# Mutating a minibinder against a YtkA-like domain-containing protein

The target is a YtkA-like domain-containing protein from Actinomycetota.

Target sequence: MKRLVPLVAAVAALLSAGSAQAVPSGCWATVGLSSLPTGLEAGRPWLVTVRVLQHGRTPLADAKPEIRIRKAAGRVTVFRGRPTAAVGSYSFRVVFPAAGRWTFTVYDGFVPNCAAEHTFKPVMVAPADLAP

Starting minibinder sequence: MSYRVEFLSEEAREFVEEVAAETGDRLGLDSVEEFREWLAEMYLAFPEPPPDEIPVSIPRPDDGSNYVVRFEGLRVVEA

Modelled complex:
Amino acid sequence: MKRLVPLVAAVAALLSAGSAQAVPSGCWATVGLSSLPTGLEAGRPWLVTVRVLQHGRTPLADAKPEIRIRKAAGRVTVFRGRPTAAVGSYSFRVVFPAAGRWTFTVYDGFVPNCAAEHTFKPVMVAPADLAP
Amino acid sequence: MSYRVEFLSEEAREFVEEVAAETGDRLGLDSVEEFREWLAEMYLAFPEPPPDEIPVSIPRPDDGSNYVVRFEGLRVVEA
């Protein structure tokens, strides 16, 4: 009696199988830079390519990445990336307007609910040369 | 066709091993050797020659912060 009940319980257990337990995915991206802004003078452009890869592997063709710079407690200045011929790679022209110690971050521009801000080490920007 | 990352110091190697241990699971990489190949592939995807260092940000899973990796003492070479 009740042999059918055990079969139903076994089916219910299959529904709860830990197939959803792995956490390898999620909406996050890695950011790689083609250079760092070392040796720059104020007002001189830093030309850099930013590569945005979902999970370090899949190029994000429709990302809207930004480079954000800030000196001390000053205002944040935003530079927007332009797509390149290489999918997931975005070109930037970044200008530090004053000498000193600047922080910069890369906003990866992955879809709005997934996008993250990536903080890199501060950079020292040299004074611009002054003509007499 | 095949590229690898060379370590120019033991300190650089140890740092990469530490990063691989912390991030390899998220990247689906099971060894330091696979992590090195991953770095080389990412570098070669840039439109320009790779620099002396590889500035990469890999997000941490637990609080949304980023594990920023800057691999000093590396170079990418043909295998």
């Amino acid at each position: 009696m009740k042999r059918l009940v055990p079969l139903v319980a076994a089916v219910a257990a299959l529904l709860s199988a830990g197939s959803a337990q792995a956490v390898p995915s999620g909406c996050w991206a890695t950011v790689g830079l083609s250079s760092l802004p070392t040796g720059l003078e104020a007002g001189r452009p830093w030309l850099v390519t930013v590569r945005v890869l979902q999970h370090g592997r899949t190029p994000l063709a429709d990302a809207k990445p930004e480079i954000r710079i800030r000196k001390a407690a000053g205002r944040v200045t935003v530079f927007r990336g332009r797509p390149t011929a290489a999918v997931g790679s975005y070109s930037f022209r970044v200008v530090f307007p004053a000498a000193g110690r600047w922080t910069f971050t890369v906003y990866d521009g992955f879809v709005p609910n997934c996008a993250a801000e990536h903080t890199f080490k501060p950079v020292m920007v040299a004074p611009a040369d002054l003509a007499p | 066709m095949s590229y690898r990352v060379e370590f120019l110091s033991e300190e650089a190697r140890e740092f990469v091993e530490e990063v691989a241990a912390e991030t390899g699971d998220r990247l689906g990489l099971d060894s330091v050797e696979e992590f090195r190949e991953w770095l080389a592939e990412m570098y070669l995807a840039f439109p320009e020659p790779p620099p002396d260092e590889i500035p990469v940000s890999i997000p941490r899973p637990d609080d949304g912060s980023n594990y920023v990796v800057r691999f000093e003492g590396l170079r990418v070479v043909e295998a």

All structures here are modeled, and every effect on binding is a computed estimate that awaits experimental testing.

## 1. Design with L27V+A45D+P59A

With L27V+A45D+P59A, predicted binding comes out weaker than for the starting design. Originally, binder L27 in helix 1 rests against target W28, binder A45 in helix 2 meets target R51, and binder P59 in strand 2 lies across target W28, A29, T30 and H118. The mutant cannot be placed reliably. Trimming two nonpolar side chains may loosen the hold around target W28, but no mutation can be blamed individually.

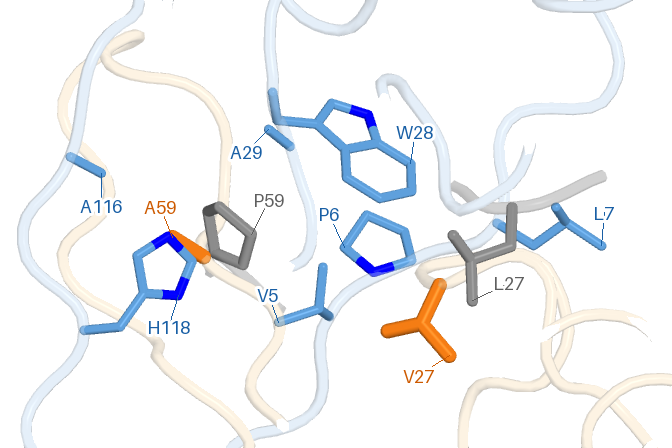
P59A and L27V near target W28, A29 and H118, with old side chains in gray, new ones in orange and target residues in blue. Only one of the repeated predictions is pictured each time, with dashes for its possible hydrogen bonds; some don't hold up in repeat predictions, and the text doesn't count them.

## 2. Design with A45I+E53L+S57M

As for A45I+E53L+S57M, the binder is predicted to hold the target far more loosely. Binder A45 and the loop residue E53 originally touch target R51 and L36, respectively. Binder S57, in strand 2, pairs its backbone with target V31 and hydrogen-bonds to target H118. No dependable arrangement emerges for the mutant, so crowding by the larger side chains or loss of serine's hydroxyl can only be suspected.

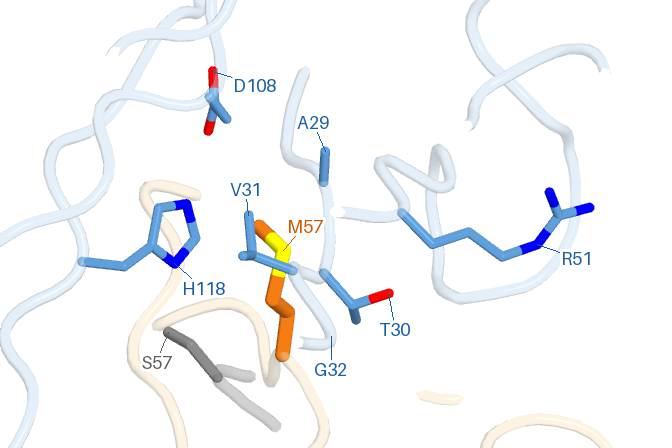
S57M laid onto the earlier pose, near target V31 and H118.

## 3. Design with F15Y+P55A+N66E

According to the model, F15Y+P55A+N66E likely enhances binding, and this becomes the working design. Binder position 15, in helix 1, stays off the interface. In strand 2, binder A55 keeps proline's backbone bond to target L33 and its contacts with target L33, L36 and F120. In strand 3, binder E66 still touches target H118 but lacks asparagine's hydrogen bonds to it and to the target E117 backbone.

The binder also repositions, moving its R70 away from the similarly charged target K121. Reduced repulsion may help, although the gain cannot be assigned to any one mutation.

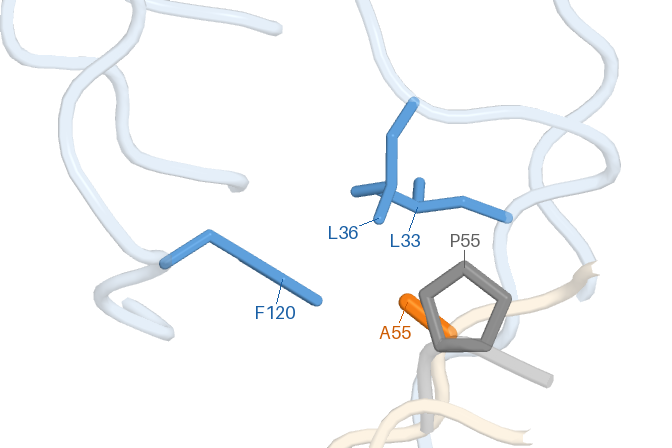
P55A beside target L33, L36 and F120.

## 4. Design with P47L

Predicted binding after P47L remains comparable to that of the working design, which is kept. The binder's loop proline touches target T49, whereas leucine finds no lasting partner. As the binder resettles, its A45 leaves target R51, its M42 gains a backbone hydrogen bond to that arginine, and its W38 meets target G56. These exchanges may cancel, and the proline contact appears dispensable.

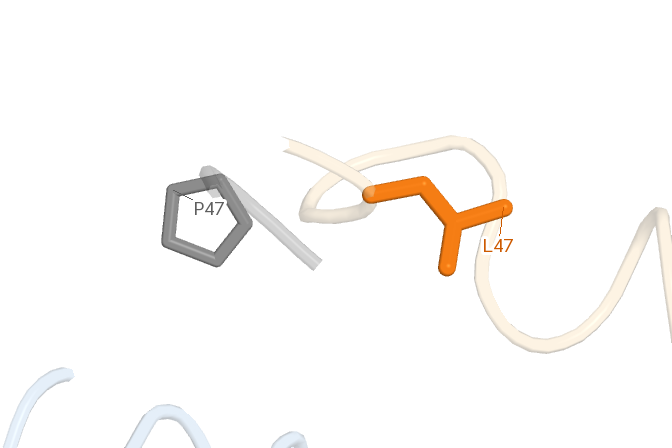
P47L, with the old binder laid onto the new pose and no target residue close enough to draw.

## 5. Design with I54V

With I54V, computed binding comes out weaker than for the working design. Binder I54, in the loop before strand 2, only grazes target L33 and S34, and the shorter valine keeps no consistent contact. The binder moves, bringing its W38 against target G56 and its R70 against target K121. These small changes do not clearly explain the decline.

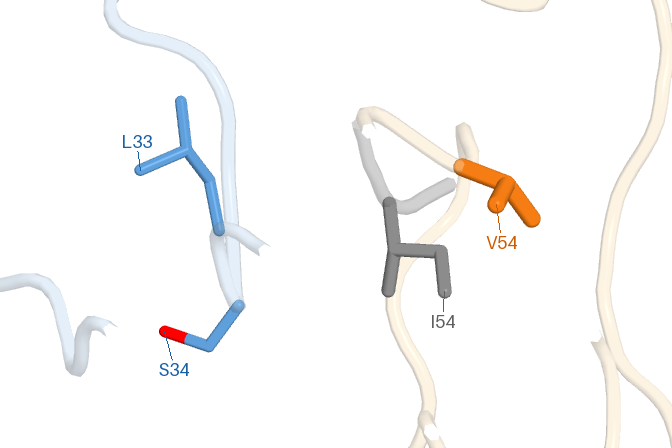
I54V near target L33 and S34.

## 6. Design with P59R

In the case of P59R, the binder is expected to bind more loosely. The compact proline ring fits among target W28, A29, T30 and H118, while the long, charged arginine reaches target A116 instead. In the altered arrangement, binder P61 meets target W28, but binder R26 leaves it and binder A55 loses target L33. The likely cost is surrendering a close, largely nonpolar fit.

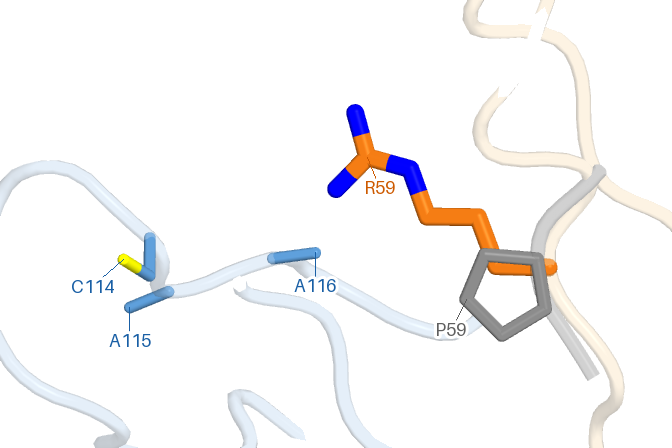
P59R near target C114, A115 and A116, with the old binder laid onto the new pose.

## 7. Design with S57Y

From what the model says, S57Y likely diminishes binding greatly. Binder S57 lies against target H118 and F120, hydrogen-bonding to the histidine while its backbone pairs with target V31. With tyrosine, the binder's placement becomes uncertain. Tyrosine also carries a hydroxyl, but at the end of a large ring that probably cannot fit where the strands meet.

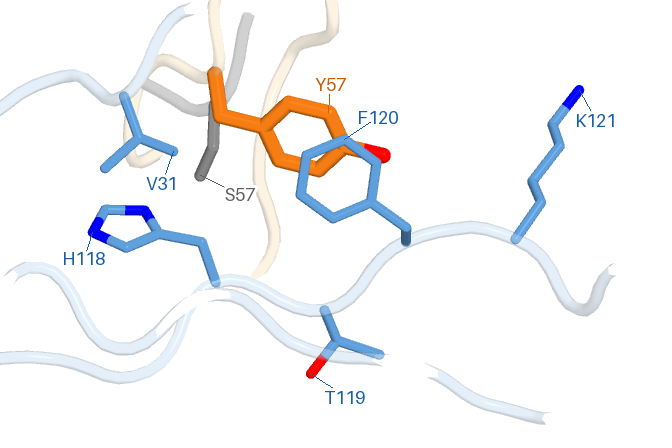
S57Y near target V31, H118 and F120.

## 8. Design with G28I+W38L+V56H

Predicted binding after G28I+W38L+V56H deteriorates sharply. In the working design, the binder's loop residue G28 makes a backbone hydrogen bond to target R57, its W38 in helix 2 bonds to the target G56 backbone, and its V56 in strand 2 skims target V31 and G32. The mutant yields no trustworthy complex. Leucine lacks tryptophan's hydrogen-bond donor, and isoleucine restricts the backbone more than glycine, but the mutations' effects cannot be separated.

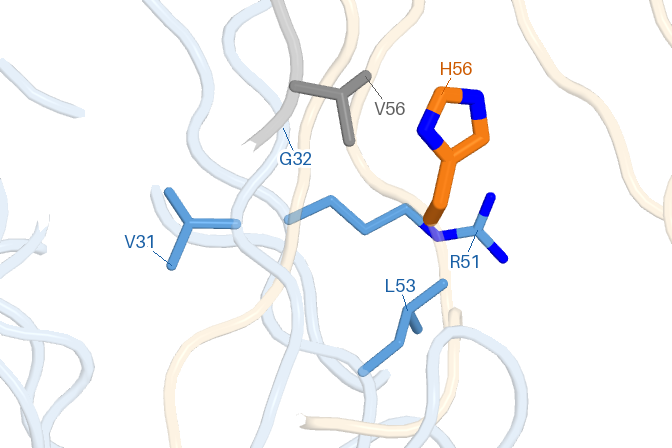
V56H laid onto the earlier pose, near target V31, G32, R51 and L53.

## 9. Design with M42F

With M42F, modeled binding comes out about equal to that of the working design, so the mutation is not retained. Binder M42, in helix 2, brushes target G32 and L53. Phenylalanine sits more firmly against both and adds contact and a backbone hydrogen bond with target R51. However, the binder shifts, its A55 loses target L33, and its R70 again approaches target K121. A fuller local fit may be offset elsewhere.

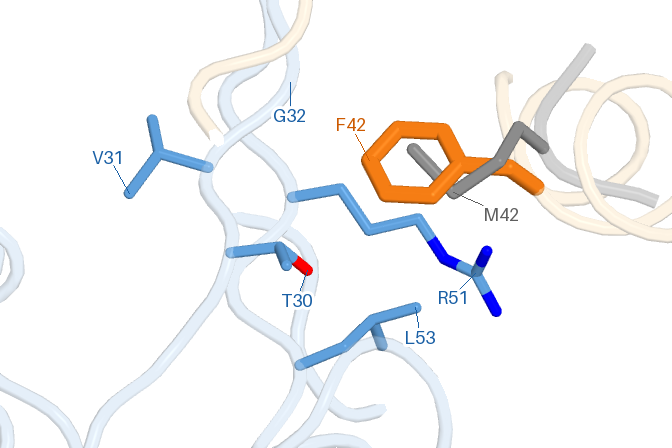
M42F near target G32, R51 and L53.

## 10. Design with E53K

As for E53K, the binder is predicted to bind far more tightly, and this becomes the working design. In the binder's loop, glutamate lightly touches target S34, S35 and L36, while lysine lightly touches target L33, S34 and S35. The binder moves, and its E66 loses contact with target H118. No salt bridge appears, and the contacts do not account for so large a gain. Reversing the charge may alter the loop's conformation or broader electrostatics.

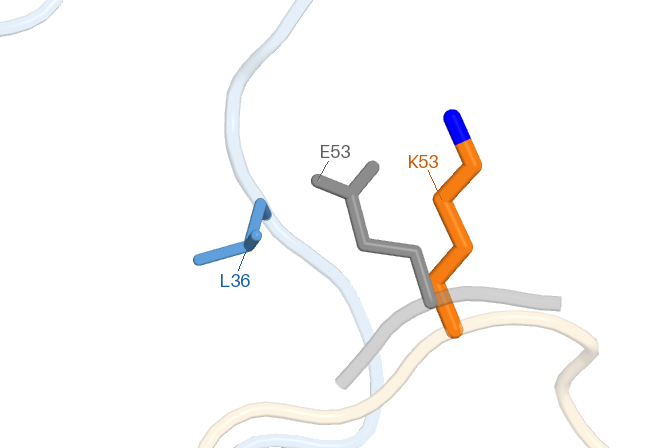
E53K near target L36.

## 11. Design with F46P+P59F+R70N

The model suggests that F46P+P59F+R70N greatly diminishes binding. Binder F46, in the loop after helix 2, covers target G32, L33, S34, T49 and R51, and proline keeps none of these contacts. Binder F59 retains only target W28 from proline's patch. In strand 3, binder N70 still touches target L36 and meets target K121 without arginine's repulsion. The lost packing at binder positions 46 and 59 plausibly outweighs that relief, though the mutations are not separated.

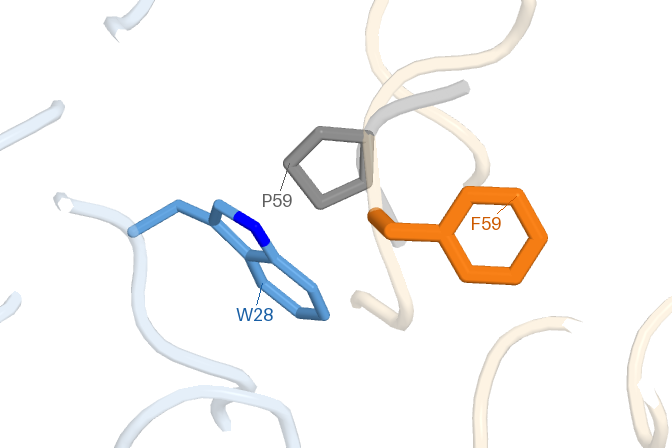
P59F near target W28, with the old binder laid onto the new pose.

## 12. Design with G28E+D30Q+E66Y

Computed binding after G28E+D30Q+E66Y deteriorates markedly. Binder E28 loses glycine's backbone bond to target R57 and scarcely reaches that residue, despite their opposite charges. Binder loop position 30 remains outside the interface. Binder Y66 leans on target H118 but gives up glutamate's hydrogen bond to the target T119 backbone. The binder also shifts, drawing its P59 off target A29 and T30. Any of these losses could contribute.

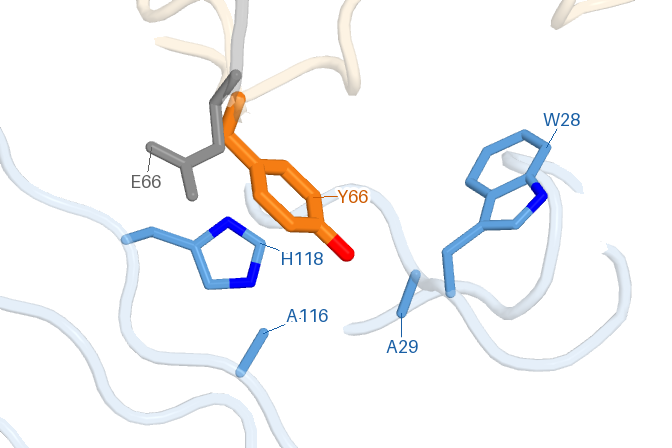
E66Y near target W28, A29, A116 and H118, with the old binder laid onto the new pose.

## 13. Design with I54V

With I54V, now on the background containing E53K, predicted binding comes out stronger than for the working design, and the mutation is carried forward. Isoleucine only skims target L33 and S34, whereas valine settles against S34. Binder L27 gains contact with target W28, and binder W38 with target T30 and G56, although binder P47 leaves target T49.

The same mutation is unfavorable in design 5, where its neighbor is binder E53. Valine's value therefore seems to depend on the surrounding loop rather than on size alone.

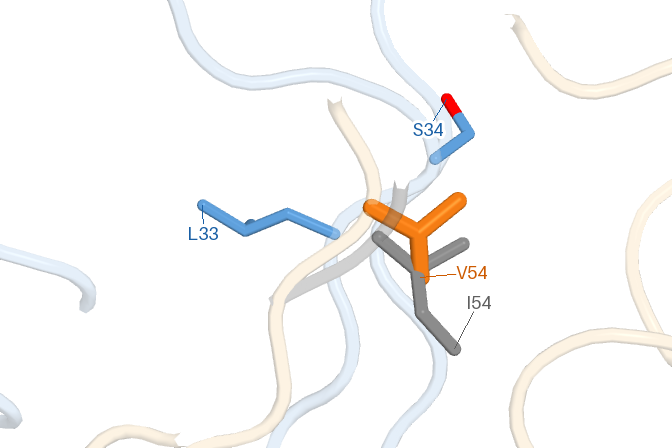
I54V beside target L33 and S34.

## 14. Design with L27S

In the case of L27S, the binder is expected to bind far more loosely. Binder L27 rests on target W28 and makes a backbone hydrogen bond to target R57. With serine, the model finds no convincing placement. Serine could in principle keep a backbone bond, so the likelier problem is losing leucine's hydrophobic surface against the tryptophan ring.

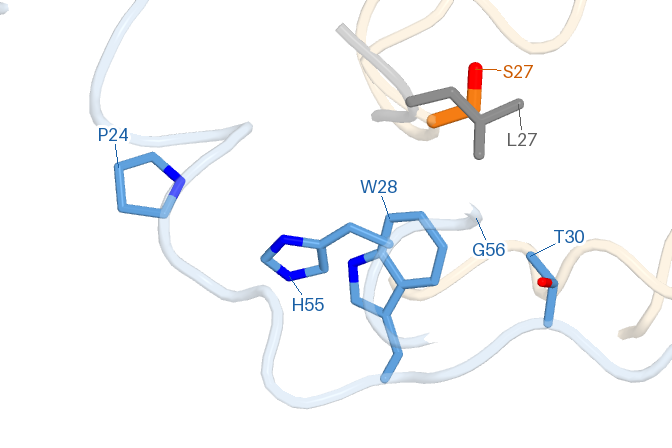
L27S near target W28, T30, H55 and G56.

## 15. Design with W38M

According to the model, W38M likely weakens binding substantially. Binder W38 contacts target T30 and G56 and hydrogen-bonds to the G56 backbone. Methionine keeps only the contact with that glycine. Binder G28 also loses its bond to target R57, and binder P50 leaves target S35. Hydrophobicity alone appears insufficient here, since tryptophan supplies both a broad ring and an NH donor.

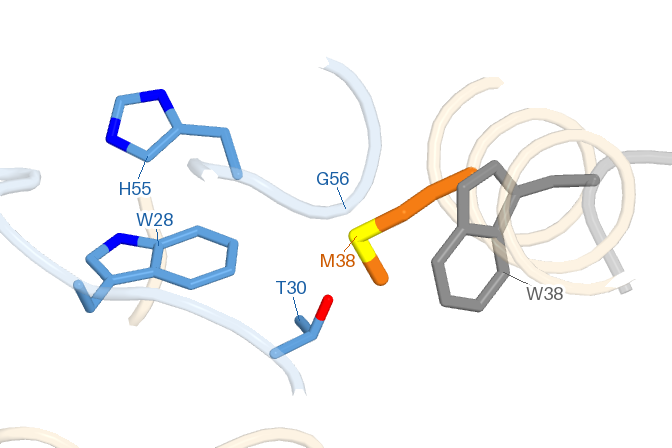
W38M near target W28, T30, H55 and G56.

## 16. Design with S57I

Predicted binding after S57I deteriorates severely, and the mutant cannot be positioned with confidence. Isoleucine removes serine's capacity for a side-chain hydrogen bond to target H118 and puts a branched group beside target V31 and F120. Together with the tyrosine result and the methionine-containing design 2, this suggests that binder position 57 needs a small, polar residue.

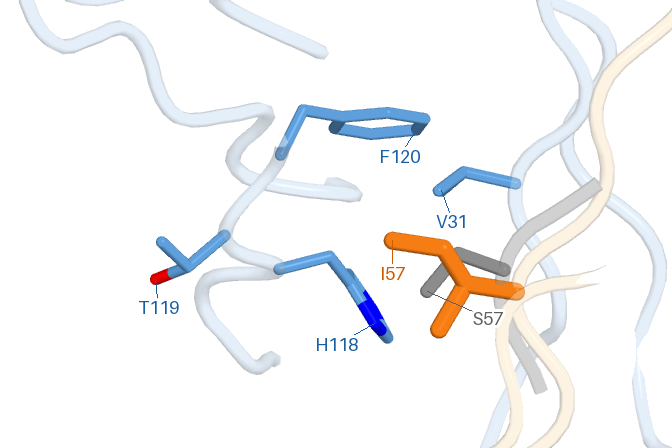
S57I near target V31, H118 and F120.

## 17. Design with A55V

With A55V, modeled binding comes out weaker than for the working design. Valine preserves alanine's backbone bond to target L33 and contact with target L36, and additionally reaches target F120. Elsewhere, however, binder L27 loses contact with target W28, and binder W38 with target T30 and G56. The branched side chain may improve the local fit while unsettling the binder's helices.

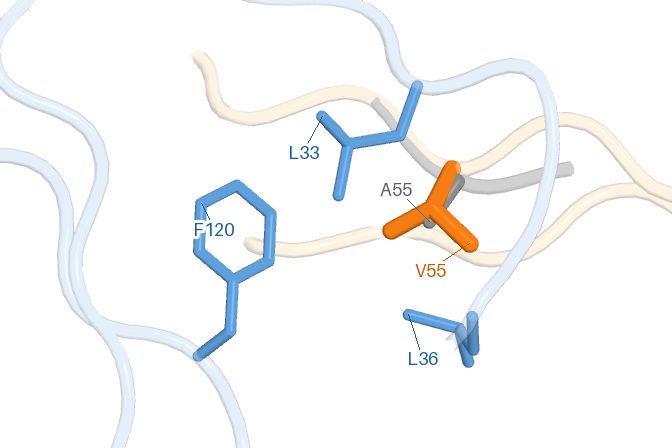
A55V beside target L33, L36 and F120.

## 18. Design with A45G+F46I+V68L

As for A45G+F46I+V68L, the binder is predicted to hold the target much more loosely. Binder G45 loses alanine's contact with target R51 and only grazes target A86. Binder I46 keeps target S34 and T49 but abandons G32, L33 and R51. In strand 3, binder L68 meets target F120 as valine does. Binder K53 also loses contact with target S35 and its backbone bond to target L36. Losing the aromatic ring is a plausible cause, as in design 11, but neither design isolates it.

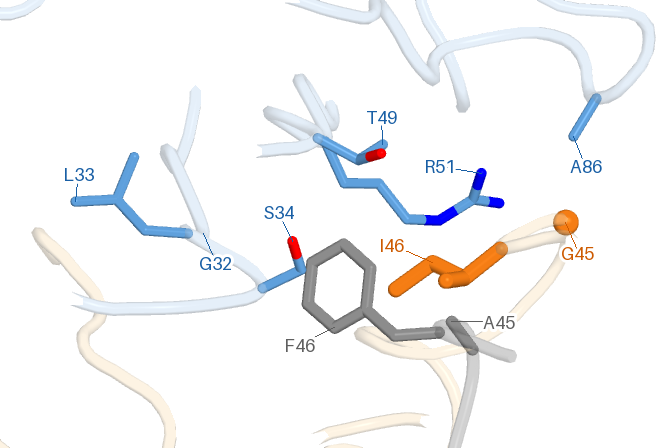
F46I and A45G near target G32, L33, S34, T49, R51 and A86.

## 19. Design with L27Y

From what the model says, L27Y likely diminishes binding greatly. Tyrosine still touches target W28 but lacks leucine's backbone bond to target R57. The binder shifts: its W38 gains contacts with target W28 and H55, while its R26 leaves target W28 and its G28 loses the bond to target R57. Given the serine result, this site seems to need a nonpolar side chain of about leucine's size and shape.

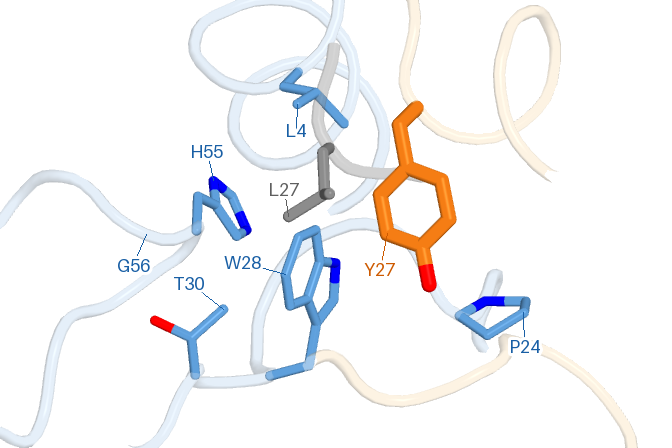
L27Y near target W28, T30, H55 and G56.

## The final design and what the target favors

The best design overall is design 13, carrying F15Y+E53K+I54V+P55A+N66E. It is predicted to bind far more strongly than the starting design, and its interface is modeled with confidence.

Final sequence: MSYRVEFLSEEAREYVEEVAAETGDRLGLDSVEEFREWLAEMYLAFPEPPPDKVAVSIPRPDDGSEYVVRFEGLRVVEA

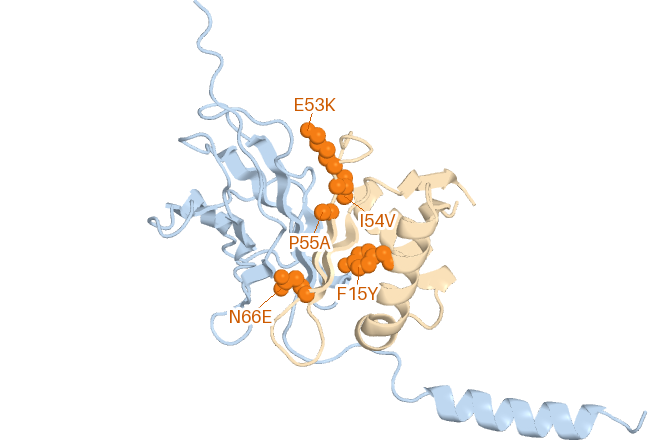
The whole final complex, with the target in pale blue, the binder in pale orange and side chains that differ from the start as orange spheres.

The predictions favor a binder strand that pairs with target V31 and L33 and carries compact side chains: alanine rather than valine at 55, serine at 57 to bond with target H118, and proline at 59 against target W28, A29 and T30. Alongside, binder V68 covers target F120, and binder E66 bonds to the target T119 backbone.

Around target W28, T30, G56 and R57, they favor binder L27 for hydrophobic fit and W38 for its ring and hydrogen bond. Binder G28 and the broad aromatic contact of F46 across target G32 to S34, T49 and R51 also seem worth keeping, though both are changed only in combinations. Near target S34 to L36, the preferred loop has lysine at binder 53 and, only with that lysine, valine at 54.

Binder positions 42 and 47 tolerate the replacements tried. The predictions argue against bulk at 57, arginine at 59, serine or tyrosine at 27, methionine at 38, and enlarging one contact at the expense of the rest of the interface.